Researcher: The target is an RNA-binding protein from a Candidatus Diapherotrites archaeon, possibly just one domain: MCKVLVGKIVAIDGEFAIVDFRIAQKKAINKIANARLNDFVMVKGNLILEVLEKRQGKEMIEAQLQLARTEKKAKKKA

The starting minibinder is: GPEEEEEEERIREMIFRVLRSLLKEANPEDRREIYIVILAIMNGNSLKRIEELLEEFEKETKSERIRRRIRAMLKAIRAAQ

The predicted pose of the binder on its target:
């Protein structure tokens, strides 16, 4: 199952875009979504699926960071 | 088995739908908690992990209406185990 991540477009390069997930930046395929610079996007695998509203994108990125922190805690307890 | 996997997926889908409906009425703090669980579901986390996240949300929310919905979701998860 491909991971779903939320991030912000920080660069556009043809049919690709660089997406900033806060913990990492990755190149993703922009051919379908046609996201623009500074858009918040949902990415599955290496494909940008959709552009999110700004508030929703910011909220989801914060939730994503929080989820990652709780995953670290769960692993230590196991 | 395939039967248990179908039941778990049905529960994940139900939880996903309930959480999306709650976004419409949630304050900002509850929206963050809702998105945490939504992202866990979308990333294929186990029902046990989703249960743990919902238990934290239940403790933190100040909305009794949302708490009741969380309890219903937890009951469904626990019944499937």
């Amino acid at each position: 199952m491909c991971k779903v991540l939320v991030g912000k477009i920080v660069a556009i390069d043809g049919e690709f875009a660089i997406v900033d997930f806060r913990i990492a930046q990755k190149k993703a395929i922009n051919k379908i979504a046609n996201a623009r610079l500074n858009d918040f996007v949902m990415v599955k695998g290496n494909l940008i699926l959709e552009v999110l509203e700004k508030r929703q994108g910011k909220e989801m990125i914060e939730a994503q960071l929080q989820l990652a922190r709780t995953e670290k805690k769960a692993k230590k307890k196991a | 088995g395939p039967e248990e996997e179908e039941e778990e997926e049905r529960i994940r889908e139900m939880i996903f739908r309930v959480l999306r409906s709650l976004l419409k009425e949630a304050n900002p703090e509850d929206r963050r908690e809702i998105y945490i669980v939504i992202l866990a579901i979308m990333n294929g986390n186990s029902l046990k992990r989703i249960e743990e996240l919902l238990e934290e949300f239940e403790k933190e929310t100040k909305s009794e209406r949302i708490r009741r919905r969380i309890r219903a979701m937890l009951k469904a998860i626990r019944a499937a185990q």

Where do they meet?

Modeller: Mainly along the target's helical stretch from Arg55 to Ala74, and at its strand residues Val4 and Met42. The binder's second helix supplies most contacts, with Arg49 and Leu53 joining from its third. All structures and outcomes here are computed predictions of the interface, not measurements.

Researcher: Call the best design so far the template; each mutant edits that binder. Does R32L with L39Q bind more strongly?

Modeller: No, predicted binding weakens sharply. Leu32 gains packing on the target's Glu62 and Ala63, but Leu39's fit against target Met60, Ala63 and Gln64 is lost. Gln39 instead touches target Leu67 and hydrogen-bonds to Val4's backbone, probably a poor exchange for hydrophobic packing.

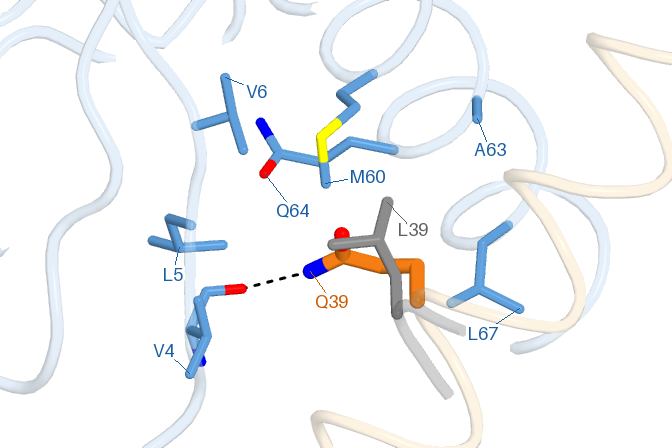
L39Q, with the old side chain gray, the new one orange, and target residues including Val4, Met60 and Leu67 blue. Throughout, dashed lines are the polar contacts of just the one model drawn; the description keeps to bonds found in a majority of the models.

Researcher: What's the verdict on Y35L with L39R?

Modeller: Very unfavourable in the prediction. Tyr35 normally lies across the target's Gln56, Glu59 and Met60. The mutant has no reliable placement, so I can only infer that losing the ring, putting charge in Leu39's place, or both, spoils the fit.

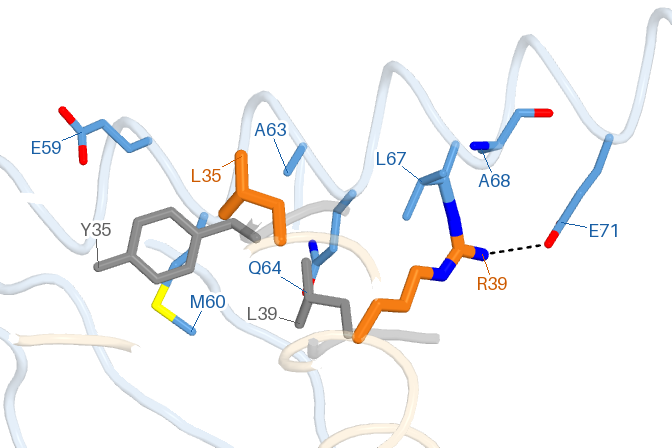
Y35L and L39R near target Glu59, Met60 and Ala63.

Researcher: Would P28D with R49Y be a step backward?

Modeller: Yes, modelled binding worsens. Asp28 gains a salt bridge to target Arg55 but sits near the like-charged Glu59. Tyr49 trades arginine's hydrogen bonds with target Thr70 for packing on Leu67, Glu71 and Ala74 and a bond to Glu71's backbone. The binder's Leu53 also loses its packing on Leu67.

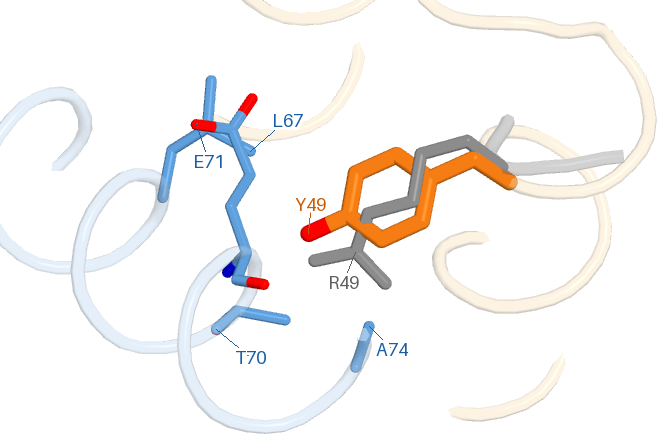
R49Y beside target Leu67, Thr70, Glu71 and Ala74.

Researcher: In which direction do M42K and L53F push binding?

Modeller: Steeply downward, by prediction. Lys42 still touches the target's Val4 and Met42, but brings charge to a nonpolar patch. Phe53 keeps contact with target Leu67, while the binder's Ile36 and Ala40 lose theirs, perhaps displaced by the larger ring.

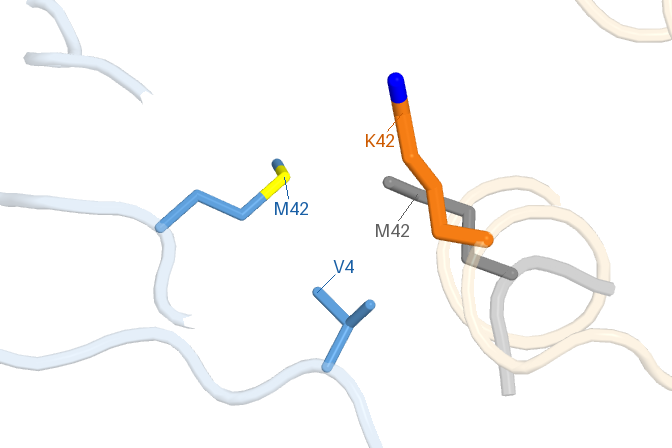
M42K against target Val4 and Met42.

Researcher: Do M14R and I36R strengthen binding?

Modeller: No, it is expected to be much weaker. Position 14 has no lasting target contact either way. Ile36 packs on target Ala63, Gln66 and Leu67; Arg36 keeps only Ala63 and adds a hydrogen bond to Thr70. A long, charged chain may suit this spot poorly.

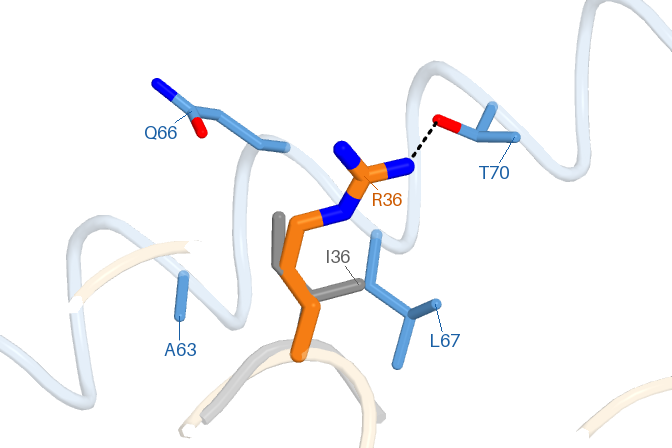
I36R among target Ala63, Gln66, Leu67 and Thr70.

Researcher: And the verdict on L39H with N45L?

Modeller: Unfavourable, with far weaker predicted binding. Loop residue Asn45 only grazes target Glu71 in the template, so I suspect the polar ring replacing the well-packed Leu39. With no dependable model of this complex, contacts can't confirm that.

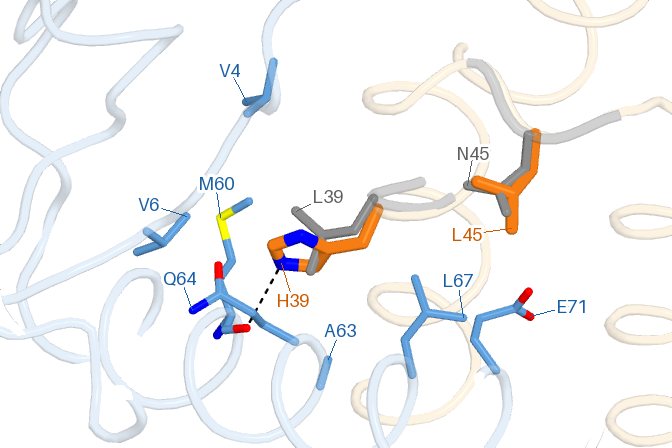
L39H and N45L with target Met60, Gln64, Leu67 and Glu71.

Researcher: Would I36V with L53V set the binder back?

Modeller: No, the prediction is more like standing still. Val36 keeps all of isoleucine's partners, while Val53 hardly reaches target Leu67. The binder's Arg32 and Glu33 gain hydrogen bonds to target Gln66, possibly compensating. The template stays.

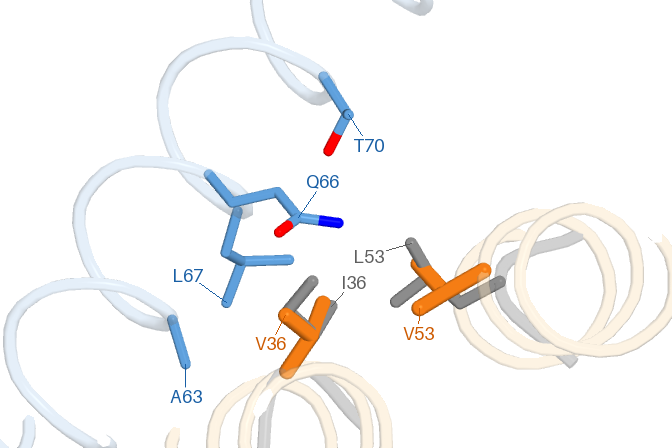
I36V and L53V near target Ala63, Gln66, Leu67 and Thr70.

Researcher: Which way do S21Q and I36T push binding?

Modeller: Upward, in the prediction, and this becomes the template. Position 21 makes no consistent target contact. Thr36, branched like isoleucine, still packs on target Leu67 and adds a hydrogen bond to Gln66. The binder's Arg32 and Glu33 also bond to Gln66, but they do so in the valine mutant too, so threonine's hydroxyl is the likelier difference, though it isn't tested alone.

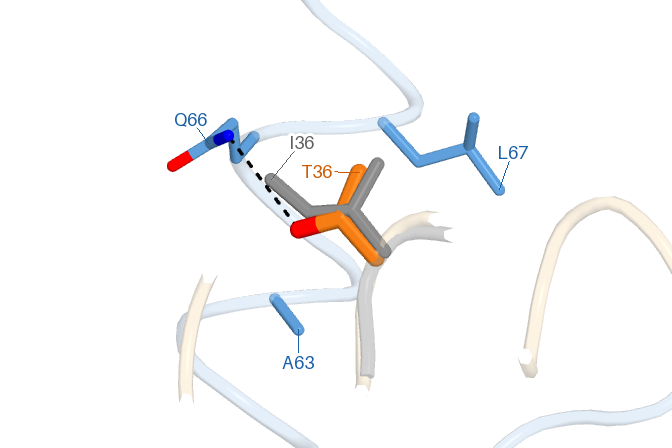
I36T beside target Ala63, Gln66 and Leu67.

Researcher: Does L39R with R49S improve on that?

Modeller: No, computed binding falls a long way, and the placement is uncertain. Arginine would put charge where Leu39 packs against target Met60 and Ala63, and serine is probably too short for Arg49's bonds to target Thr70.

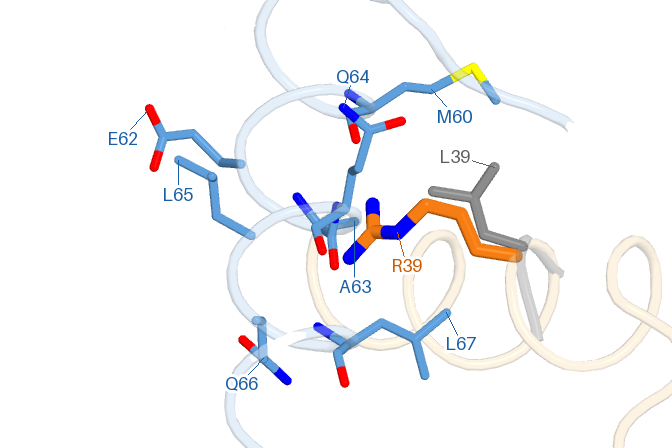
L39R, laid onto the earlier design's pose, near target Met60, Ala63 and Gln64.

Researcher: What's the verdict on M42I with G44D?

Modeller: Neutral: predicted binding is about unchanged, so neither edit is kept. Ile42 holds target Val4 but loses target Met42, and Asp44, like the glycine, merely brushes target Met1. A different hydrophobic side chain seems acceptable at 42.

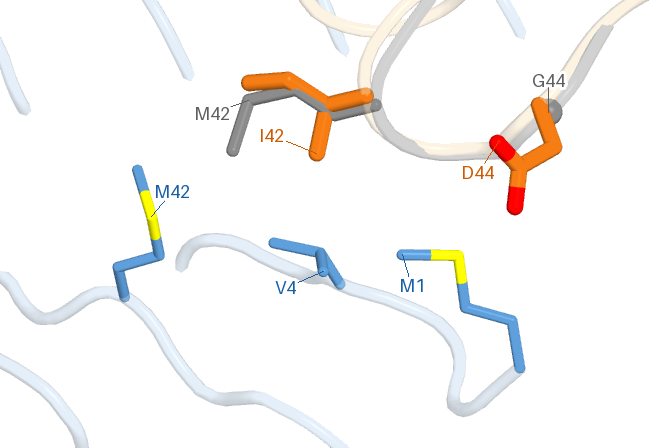
M42I and G44D with target Met1, Val4 and Met42.

Researcher: Would Y35W with L39Q be a step backward?

Modeller: Yes, a large predicted one, with no trustworthy pose. Tryptophan may be too bulky for Tyr35's place on target Gln56, Glu59 and Met60, but the polar Gln39 could account for the loss by itself.

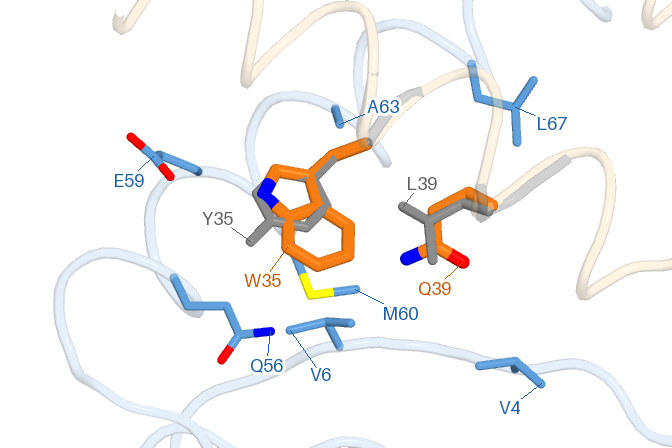
Y35W and L39Q, laid onto the earlier design's pose, near target Gln56, Glu59 and Met60.

Researcher: Where do R49T and L53Y take binding?

Modeller: Far downward, as modelled. Thr49 gives up arginine's contacts with target Thr70. Tyr53 presses on target Leu67 and Thr70, which the template's leucine only skims, while the binder's Thr36 loses Leu67 and both it and Arg32 lose their bonds to Gln66. As with phenylalanine, the ring may crowd its neighbours.

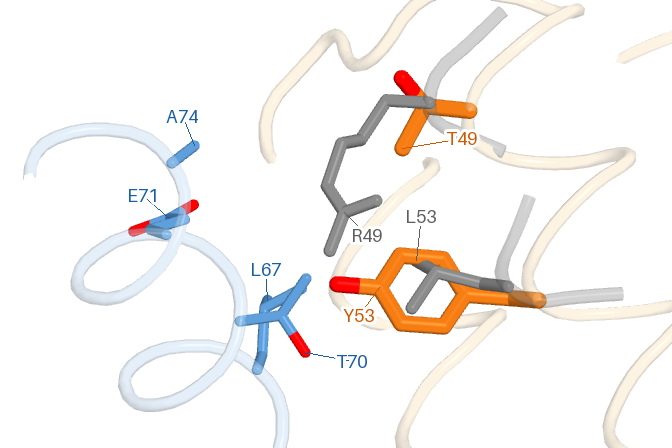
R49T and L53Y beside target Leu67, Thr70, Glu71 and Ala74.

Researcher: Does E33H with N43K bring stronger binding?

Modeller: No, predicted binding is far weaker. His33 drops the hydrogen bond to target Gln66, and the binder's Thr36 loses its own. Lys43 keeps asparagine's bond to the target's Val4 backbone but packs on Leu67 instead of Val4, possibly an awkward place for a charge.

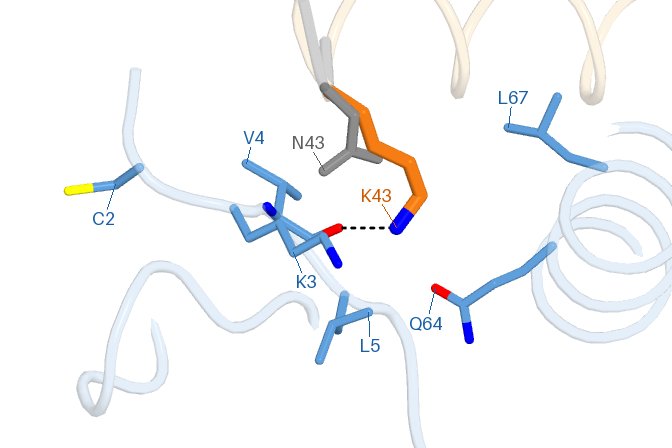
N43K near target Lys3, Val4, Gln64 and Leu67.

Researcher: What's the verdict on E33L with R49I?

Modeller: Neutral in the prediction, so the template stays. Leu33 loses the bond to target Gln66, and Ile49 swaps the Thr70 bonds for packing on target Ala74. The binder's Arg32 and Thr36 gain some packing. Apparently neither Glu33's nor Arg49's hydrogen bonds are indispensable.

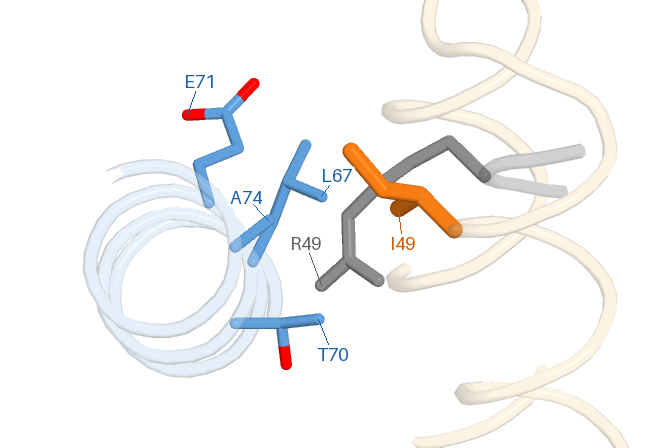
R49I beside target Thr70, Glu71 and Ala74.

Researcher: Would Y35R with L39N be a setback?

Modeller: Yes, expected binding worsens greatly, and the binder finds no convincing position. Both the ring and the leucine covering target Met60 become polar side chains, which plausibly removes the interface's hydrophobic core.

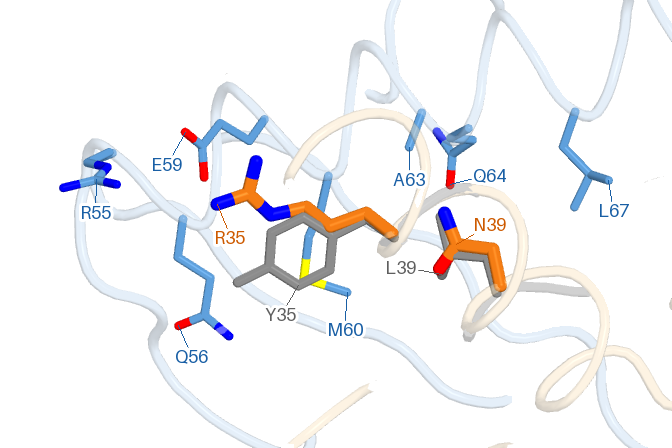
Y35R and L39N, laid onto the earlier design's pose, near target Glu59, Met60 and Ala63.

Researcher: In which direction do R31K and L53M push binding?

Modeller: Sharply downward, by prediction. Arg31 packs on target Arg55 and Glu59 and forms a salt bridge with the latter; Lys31, despite its charge, scarcely reaches Glu59. The binder's Arg32 takes over that bridge and abandons target Gln66. Met53 gains packing on target Leu67, while Arg49 loses its bond to Thr70's backbone. Either edit could be responsible.

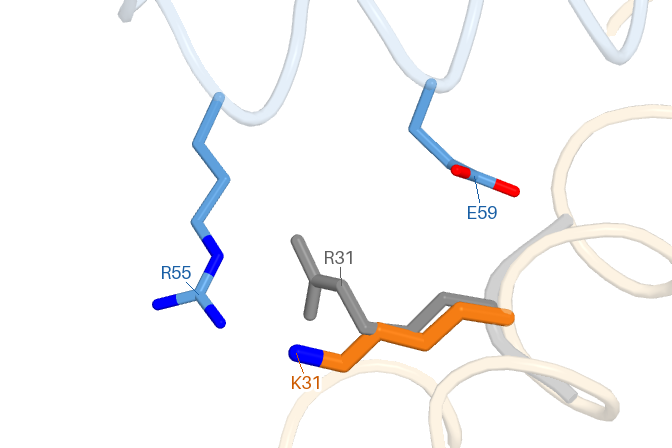
R31K beside target Arg55 and Glu59.

Researcher: Does R31M with E33Q bind more strongly than the template?

Modeller: No, modelled binding weakens. Gln33 preserves the bond to target Gln66, but Met31 cannot form the salt bridge. Again the binder's Arg32 turns to target Glu59, and both it and Thr36 lose their Gln66 bonds. Arg31 may help by leaving its neighbour free for Gln66.

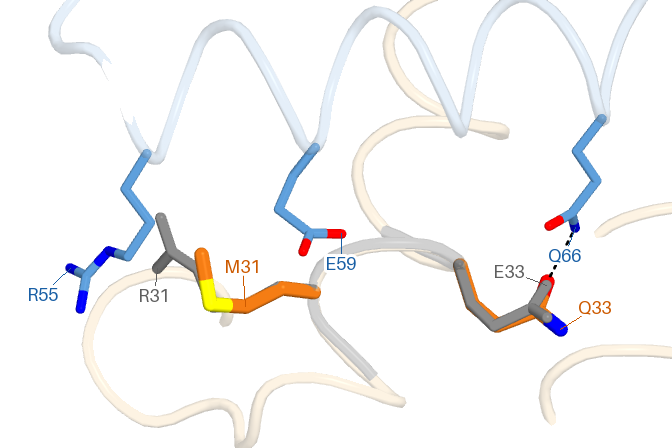
R31M and E33Q with target Arg55, Glu59 and Gln66.

Researcher: What's the verdict on N45L with E60K?

Modeller: Favourable: predicted binding improves, and both edits are kept. Leu45 packs on target Glu71, which asparagine only grazes, and the binder's Arg49 exchanges its Thr70 hydrogen bonds for a salt bridge with Glu71. Binder Leu53 now packs on Thr70, and Lys60 just brushes target Gln66. Credit can't be divided, but Leu45's presence here suggests His39 is the problem in their earlier pairing.

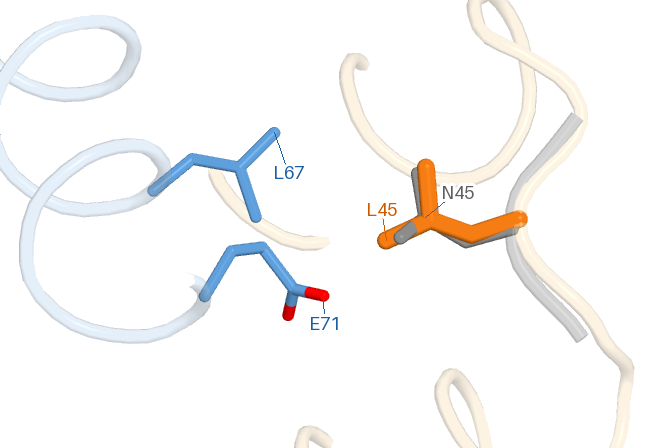
N45L beside target Leu67 and Glu71.

Researcher: Which design is best overall?

Modeller: That one, carrying S21Q, I36T, N45L and E60K. It is predicted to bind far better than the start, with a confidently modelled interface: GPEEEEEEERIREMIFRVLRQLLKEANPEDRREIYTVILAIMNGLSLKRIEELLEEFEKKTKSERIRRRIRAMLKAIRAAQ

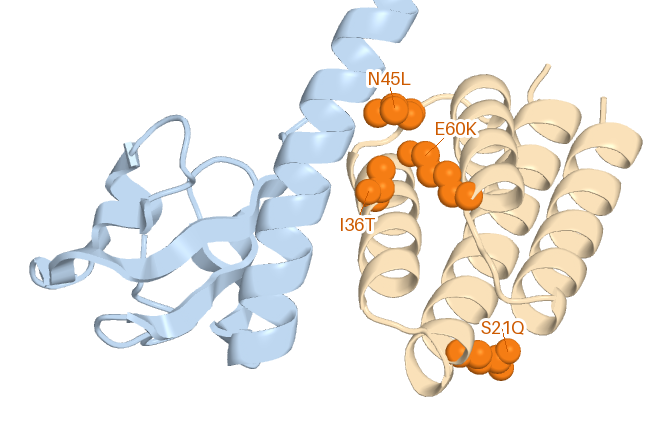
The final complex, with the target pale blue, the binder pale orange and side chains changed from the start as orange spheres.

Researcher: So what does this target want from a binder?

Modeller: The predictions favour a hydrophobic centre, with Leu39 on the target's Met60, Ala63 and Gln64, and Tyr35 alongside. Every mutant with a polar or charged residue at 39 fares far worse, though each carries a second edit, and Tyr35 is never changed without it.

Around that centre, they favour Arg31 paired with target Glu59, and a compact residue at 36, preferably threonine, touching target Leu67 and joining Arg32 and Glu33 in bonding to Gln66. Toward the target's strands, they favour a nonpolar residue at 42 and Asn43 bonded to Val4's backbone. At the helix's far end, Leu45 and Arg49 engage target Glu71, although isoleucine seems tolerated at 49.

They lean against long, positively charged side chains at binder positions 36, 42 and 43, and against replacing Leu53 with an aromatic ring or methionine, where extra packing comes with lost contacts nearby.